Researcher: The target is a bacterial DUF86 domain-containing protein.

Target sequence: MSPIDRDVVRRKVERIRANLRHLEPFQSLTIKEYLADDVRRAAVERFLQVTVEAAVDINSHLLVETGLPAPDDQHSSFISAGQHGIIDADLAHQMAPSTGLRNRLVHEYDKIDDAKVLASVGTALDLFPRYIAAVERFLAANA

Starting binder: PKSEEEFERLFERFAALVKESRKTTDEKRSAKYRRRFSAFLDFFQRNYDDEQVDEFFRLLLSL

The predicted pose of the binder on its target:
């Protein structure tokens, strides 16, 4: 992997870190507080969406840069990243379902379960720091 | 990065929109405000640097 490629990935990692910082204050909201405020609902939905998208971009970038086929979709990007050692396979399987949330946020607005969206804040704050650490280990090992 | 004046004007417009949205109990209008907020936040994240985005969201939480 070239230094130029590593810089692209690191910028995407920092975007995930920033989005996680933005999500942290929402972890303590009750469902009642969340539903009462349209701007907080929009903010949480936005941060979850862009965080998943950034990770999918990293997966696709690293698969292609290591000579592997581009993944067919966002879900398979996580599975392939796990299969090829970019991230732990167990972590990959835990994260692949987050693409379903992203798809609902983008395409199925009338079917969004707000309680599940709010609960996903805690899930994201658990999984994405582990994802970042795994990507950074991969980059260090492939210097 | 955008100037402090541009940042302040943009935040003031956003804050006004938030205050307007809080006056409605109609779910159809509420859903329209949420879409406007999402588009606004997307624009802001794409056009401002990370420090400015962080400050905007800190101020947003105070509304």
């Amino acid at each position: 992997m070239s230094p130029i490629d590593r810089d692209v990935v690191r910028r995407k990692v920092e975007r995930i870190r920033a989005n996680l910082r933005h999500l942290e204050p929402f972890q303590s909201l009750t469902i009642k507080e969340y539903l009462a405020d349209d701007v907080r609902r929009a903010a949480v939905e936005r941060f979850l969406q862009v965080t998943v998208e950034a990770a999918v971009d990293i997966n696709s970038h690293l698969l292609v840069e290591t000579g592997l086929p581009a993944p067919d979709d966002q879900h398979s990007s996580f599975i392939s990243a796990g299969q090829h050692g970019i991230i732990d396979a167990d972590l990959a399987h835990q994260m692949a379902p987050s693409t379903g949330l992203r798809n609902r946020l983008v395409h199925e607005y009338d079917k969004i379960d707000d309680a599940k969206v709010l609960a996903s804040v805690g899930t994201a704050l658990d999984l994405f720091p582990r994802y970042i650490a795994a990507v950074e280990r991969f980059l260090a090992a492939n210097a | 990065p955008k100037s402090e004046e541009e940042f302040e004007r943009l935040f003031e417009r956003f804050a006004a929109l938030v205050k307007e949205s809080r006056k409605t109990t109609d779910e159809k209008r509420s859903a329209k405000y949420r879409r406007r907020f999402s588009a606004f936040l997307d624009f802001f994240q794409r056009n401002y640097d990370d420090e400015q985005v962080d400050e905007f969201f800190r101020l947003l939480l105070s509304l």

Modeller: Every structure and effect on binding discussed here is a computed prediction, not a measurement.

Researcher: The first trial makes the binder edits R22->K and D42->E. R22 forms a salt bridge with target D37, and D42 with target R46. What happens?

Modeller: The pair is predicted to be harmless, and the starting design remains the template, our running best. K22 has no lasting contact and E42 only rests against R46, so neither bridge seems essential here.

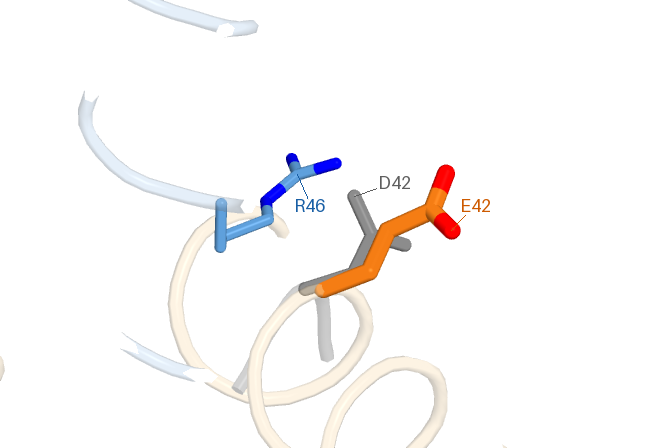
D42->E beside target R46, with the old side chain gray, the new one orange and target residues blue. These views use one predicted model apiece and draw its polar contacts as dashes; some don't hold up in repeat predictions, and the text doesn't count them.

Researcher: And V18->W with R34->L? Binder V18 touches target V39, while R34 bridges to target D38 and lies along R41.

Modeller: That is predicted to impair binding severely. The binder has no reliable placement, so I can only suspect crowding by tryptophan or the loss of the charge facing D38.

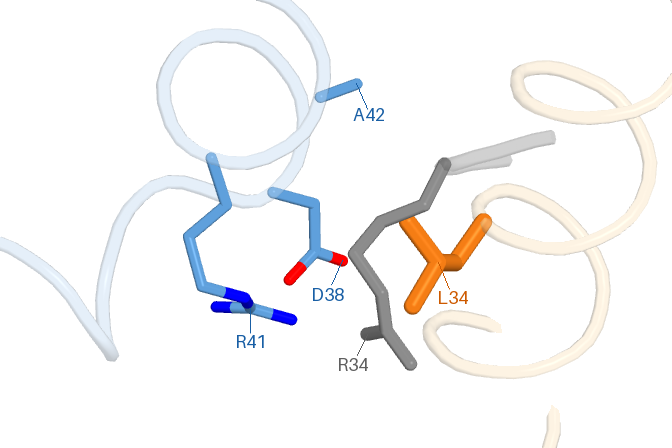
R34->L with target D38, R41 and A42.

Researcher: What about S21->G and D54->E? Binder S21 grazes target D38; D54 pairs with target R21 and hydrogen-bonds to H22.

Modeller: Binding is far less likely, by the model, and the docking is uncertain. Glycine may loosen the first helix, or the longer acid may fit poorly beside H22.

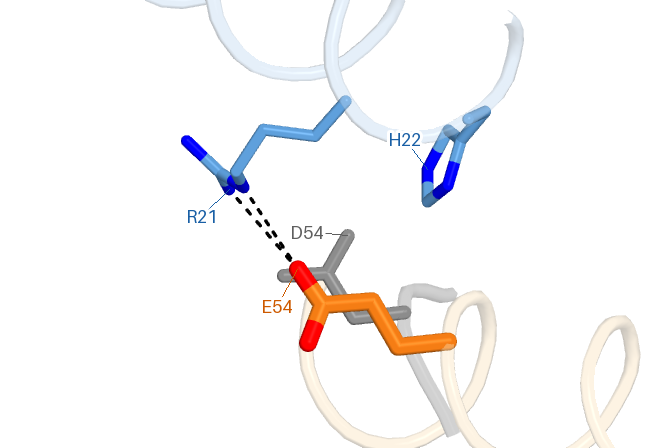
D54->E with target R21 and H22.

Researcher: Next are L41->W and Q45->H. Binder L41 sits against target A43 and R46, and Q45 hydrogen-bonds to R46.

Modeller: I expect a much weaker binder. No dependable complex emerges, though these rigid rings may be hard to accommodate together near R46.

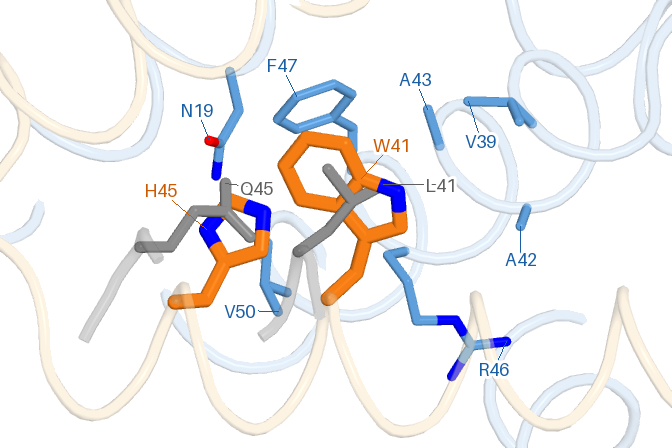
Q45->H and L41->W with target N19, V39, A42, A43, R46, F47 and V50.

Researcher: How about E27->K, Y33->H and S38->Q? The old residues just brush target R41, D38 and A42, respectively.

Modeller: The set is predicted to be harmful. Binder Q38 leans on A42 and hydrogen-bonds to target E45, H33 still skims D38, and K27 finds no partner. But binder R34 loses its bridge to D38 and F37 leaves A42, which may outweigh the gains.

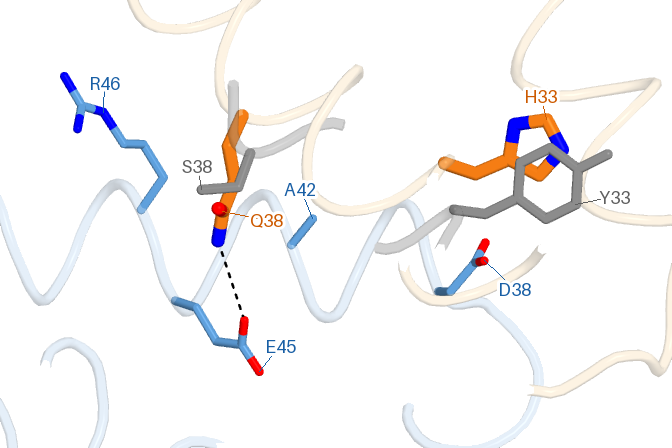
S38->Q and Y33->H with target D38, A42, E45 and R46.

Researcher: Take S21->N, F37->H and V53->L. Binder F37 covers target D38, V39 and A42, S21 grazes D38, and V53 has no regular contact.

Modeller: These are predicted to impair binding greatly, leaving its geometry unresolved. A polar histidine plausibly suits that largely nonpolar patch poorly, though the other edits could contribute.

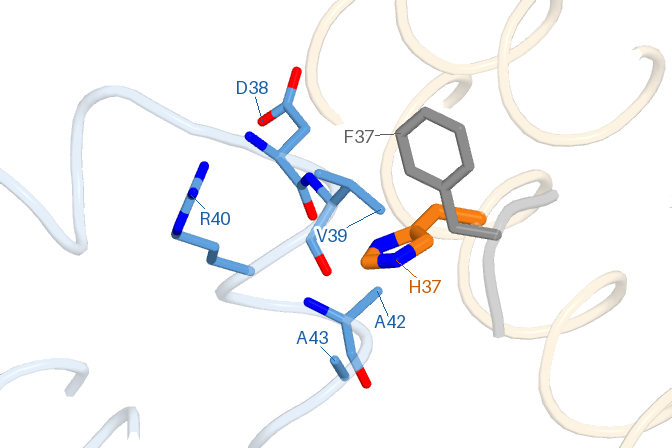
F37->H, with the variant laid onto the earlier design's pose, beside target D38, V39, R40, A42 and A43.

Researcher: And S30->R with E55->R? Binder S30 hydrogen-bonds to target D38, while E55 stays clear of the target.

Modeller: This is expected to be a stronger binder, and it becomes the template. R30 forms a salt bridge with D38 and reaches the backbone of target L35, despite the positive R41 nearby. R55 makes no lasting contact, so R30 is the likelier cause, although it isn't tested alone.

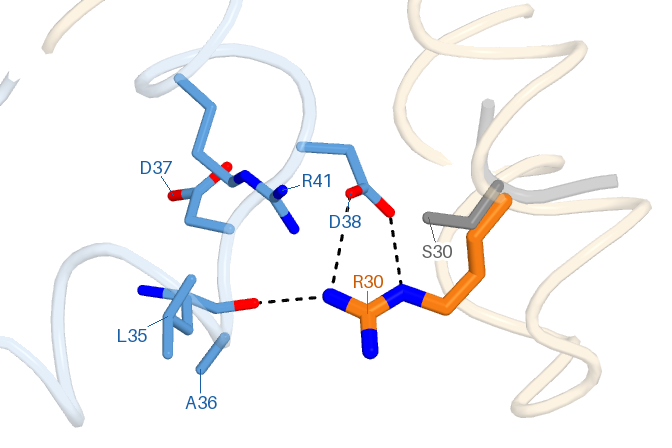
S30->R with target L35, A36, D37, D38 and R41.

Researcher: What of R22->Y and F57->Y? Binder R22 pairs with target D37, and F57 rests on target H22 and F47.

Modeller: Together they are predicted to be very harmful. Y57 keeps those neighbours and adds target A43, while Y22 has no partner. Lysine also gave up the D37 bridge without apparent cost, so losing the positive charge or adding a ring may matter more.

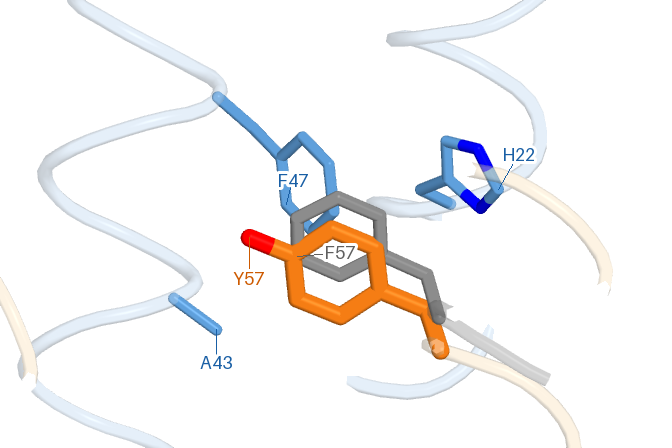
F57->Y with target H22, A43 and F47.

Researcher: Then R22->H with R30->I, where the binder's arginines bridge to target D37 and D38?

Modeller: The model makes this far less likely to bind and cannot settle on a placement. Removing positive charge opposite both acids is a plausible cause.

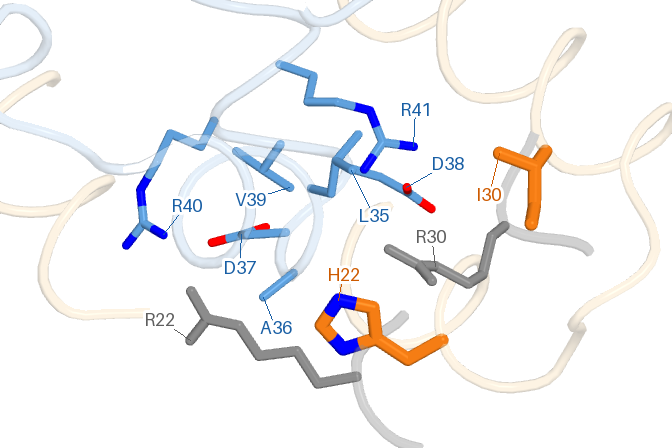
R30->I and R22->H with target L35, A36, D37, D38, V39, R40 and R41.

Researcher: How do A16->P and Q45->E fare? Binder A16 is off the interface, and Q45 hydrogen-bonds to target R46.

Modeller: Predicted binding is badly impaired. E45 gains a salt bridge with R46, but binder F14 leaves target V39 and D54 loses its hydrogen bond to H22. P16 touches no target residue, yet proline breaks backbone hydrogen bonding and probably distorts the first helix.

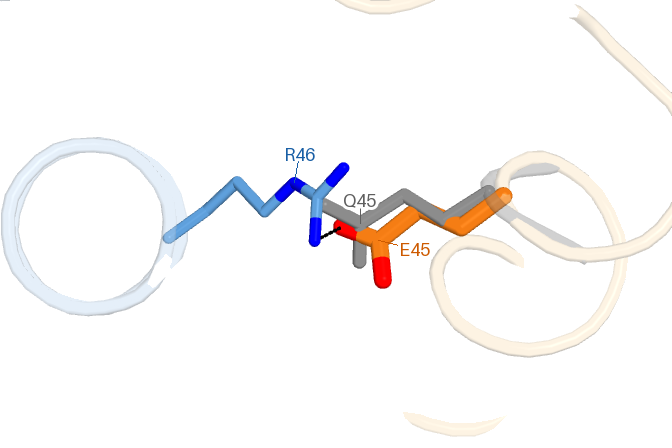
Q45->E beside target R46, with the old binder laid onto the new pose.

Researcher: Consider V18->Q and F37->L. Both binder residues touch target V39, and F37 also meets D38 and A42.

Modeller: A weaker binder is expected. Both keep V39, but L37 misses A42, and binder F57 comes off target H22. New polar contacts elsewhere apparently don't compensate for a smaller, less hydrophobic cover over this patch.

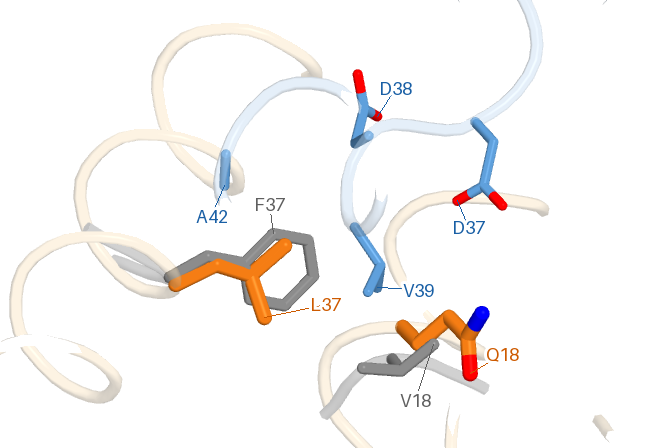
F37->L and V18->Q with target D37, D38, V39 and A42.

Researcher: What about A31->K and L61->Q? Binder A31 has no lasting contact; L61 touches target F26 and has a backbone hydrogen bond with R40.

Modeller: They are predicted to improve binding, and both enter the template. K31 lies against target Y109 and bridges to D110, while binder R34 gains a hydrogen bond to Y109. Q61 keeps the old contacts and adds target P25. Reaching the acidic loop probably helps, though the credit can't be divided.

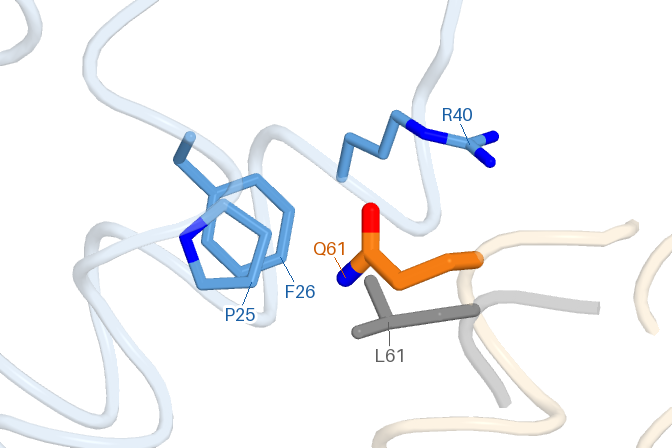
L61->Q with target P25, F26 and R40.

Researcher: Now F14->Y, V18->F and R34->K. Binder F14 and V18 meet target V39, and R34 engages D38, R41 and Y109.

Modeller: This is predicted to be much weaker. Both rings still touch V39, but K34 trades D38 for target E45 while holding Y109. Binder K31 slips off Y109 and R22 loses D37. Extra bulk or the redirected charge may shift the binder.

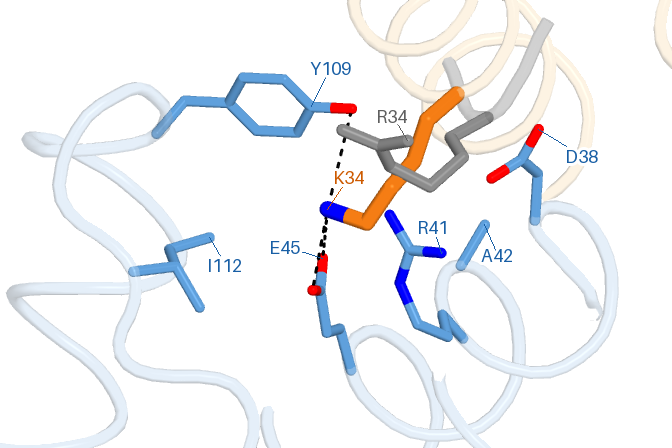
R34->K with target D38, R41, A42, E45, Y109 and I112.

Researcher: And L41->F with Q45->E? In the current template, binder L41 touches target A43 and Q45 hydrogen-bonds to target N19.

Modeller: Binding becomes more likely, by the model, so both are carried forward. F41 spreads across target A42, A43 and R46, and E45 bridges to R46. Small alanines presumably leave room for a phenyl ring. The result also points to proline as the trouble when E45 appeared earlier.

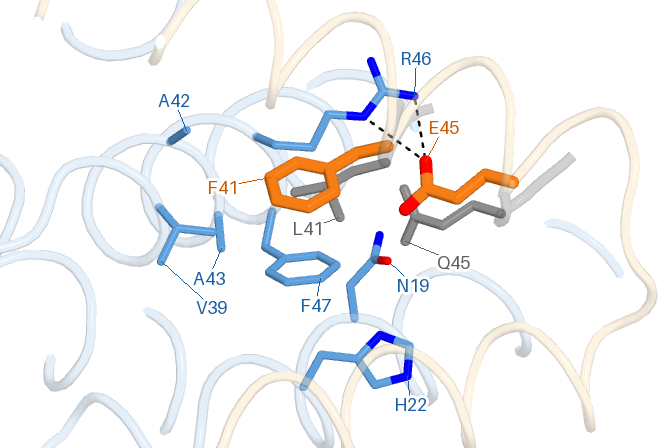
L41->F and Q45->E with target N19, H22, V39, A42, A43, R46 and F47.

Researcher: What does V18->T do alongside F37->L? Binder V18 touches target V39, and F37 spans D38, V39 and A42.

Modeller: The pair is predicted to impair binding sharply. T18 keeps V39, but L37 loses D38, and binder Q61 loses its backbone bond with target R40. Again a polar residue at 18 accompanies a smaller one at 37, so either could be responsible.

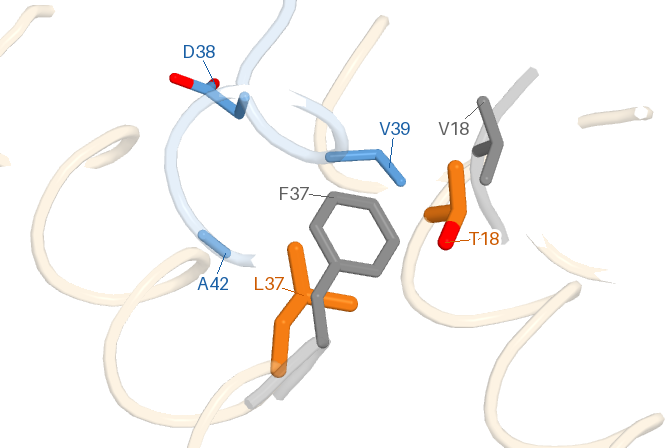
F37->L and V18->T with target D38, V39 and A42.

Researcher: Take F57->Y, L60->A and Q61->L in the binder's third helix. F57 touches target H22 and F47, L60 touches V39, and Q61 meets P25, F26 and R40.

Modeller: These are predicted to be helpful and join the template. Y57 keeps only F47, A60 hardly reaches V39, and L61 links F26 and V39, perhaps using the space vacated at 60. Binder E27 also gains a bridge to target R41, and R35 meets Y109. Since tyrosine is tolerated at 57 here, R22->Y looks the likelier source of the earlier drop.

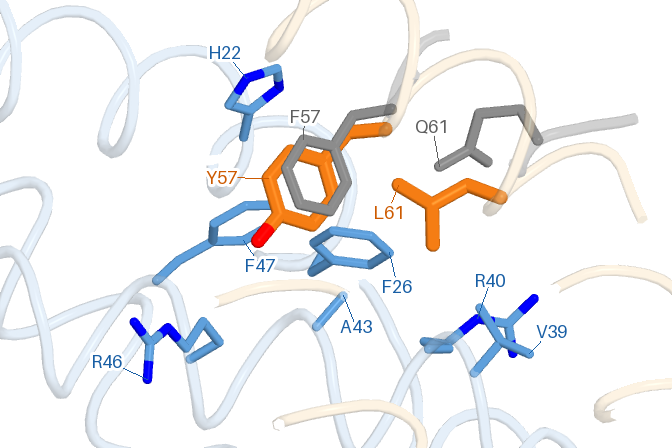
Q61->L and F57->Y, with the old binder laid onto the new pose, beside target H22, F26, V39, R40, A43, R46 and F47.

Researcher: How about K31->F, R34->Y and E45->Q? These binder residues bridge to target D110, D38 and R46, respectively, and the first two also contact Y109.

Modeller: A far weaker binder is expected. F31 and Y34 reach target I112, Q45 only skims its neighbours, and all those bridges vanish, as do those of binder R22 and E27. Nonpolar contact seems a poor substitute for matched charges here.

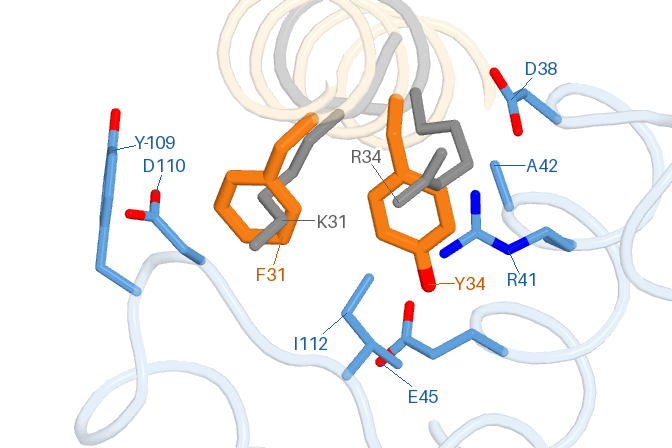
R34->Y and K31->F with target D38, R41, A42, E45, Y109, D110 and I112.

Researcher: Which design is best overall?

Modeller: The current template, which is predicted to bind far better than the start, with a confidently modelled interface. It carries S30->R, A31->K, L41->F, Q45->E, E55->R, F57->Y and L60->A, with leucine restored at 61.

Final binder: PKSEEEFERLFERFAALVKESRKTTDEKRRKKYRRRFSAFFDFFERNYDDEQVDRFYRLALSL

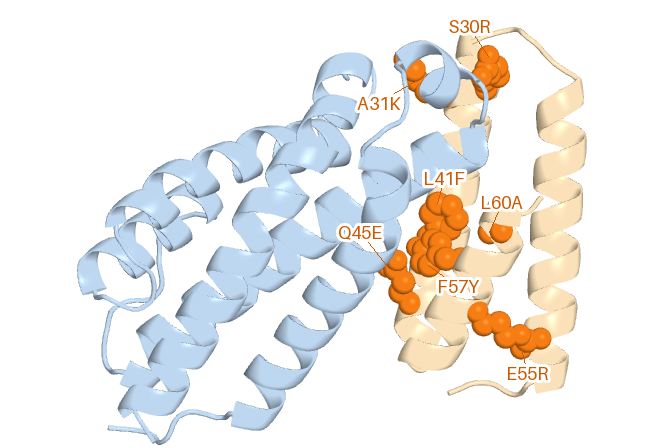
The whole final complex, with the target pale blue, the binder pale orange and side chains that differ from the start as orange spheres.

Researcher: What does this target want from a binder?

Modeller: The predictions favor a hydrophobic centre bordered by complementary charges. Binder F14, V18, F37 and L61 surround target V39, F37 and F41 cover A42, and F41 extends over A43. An aromatic ring at binder 57 meets target F47, and leucine at 61 meets F26.

Around that centre, they favor arginines at binder 30 and 34 for target D38, lysine at 31 for Y109 and D110, and a positive residue at 22 near D37. Binder acids suit the other partners: E27 for target R41, D42 and E45 for R46, and D54 for H22.

They disfavor proline or glycine in the first helix, bulky or polar replacements for V18, smaller residues at 37, tryptophan at 41, and removing the positive charges. Edits always came in groups, so each warning about a single position is an inference.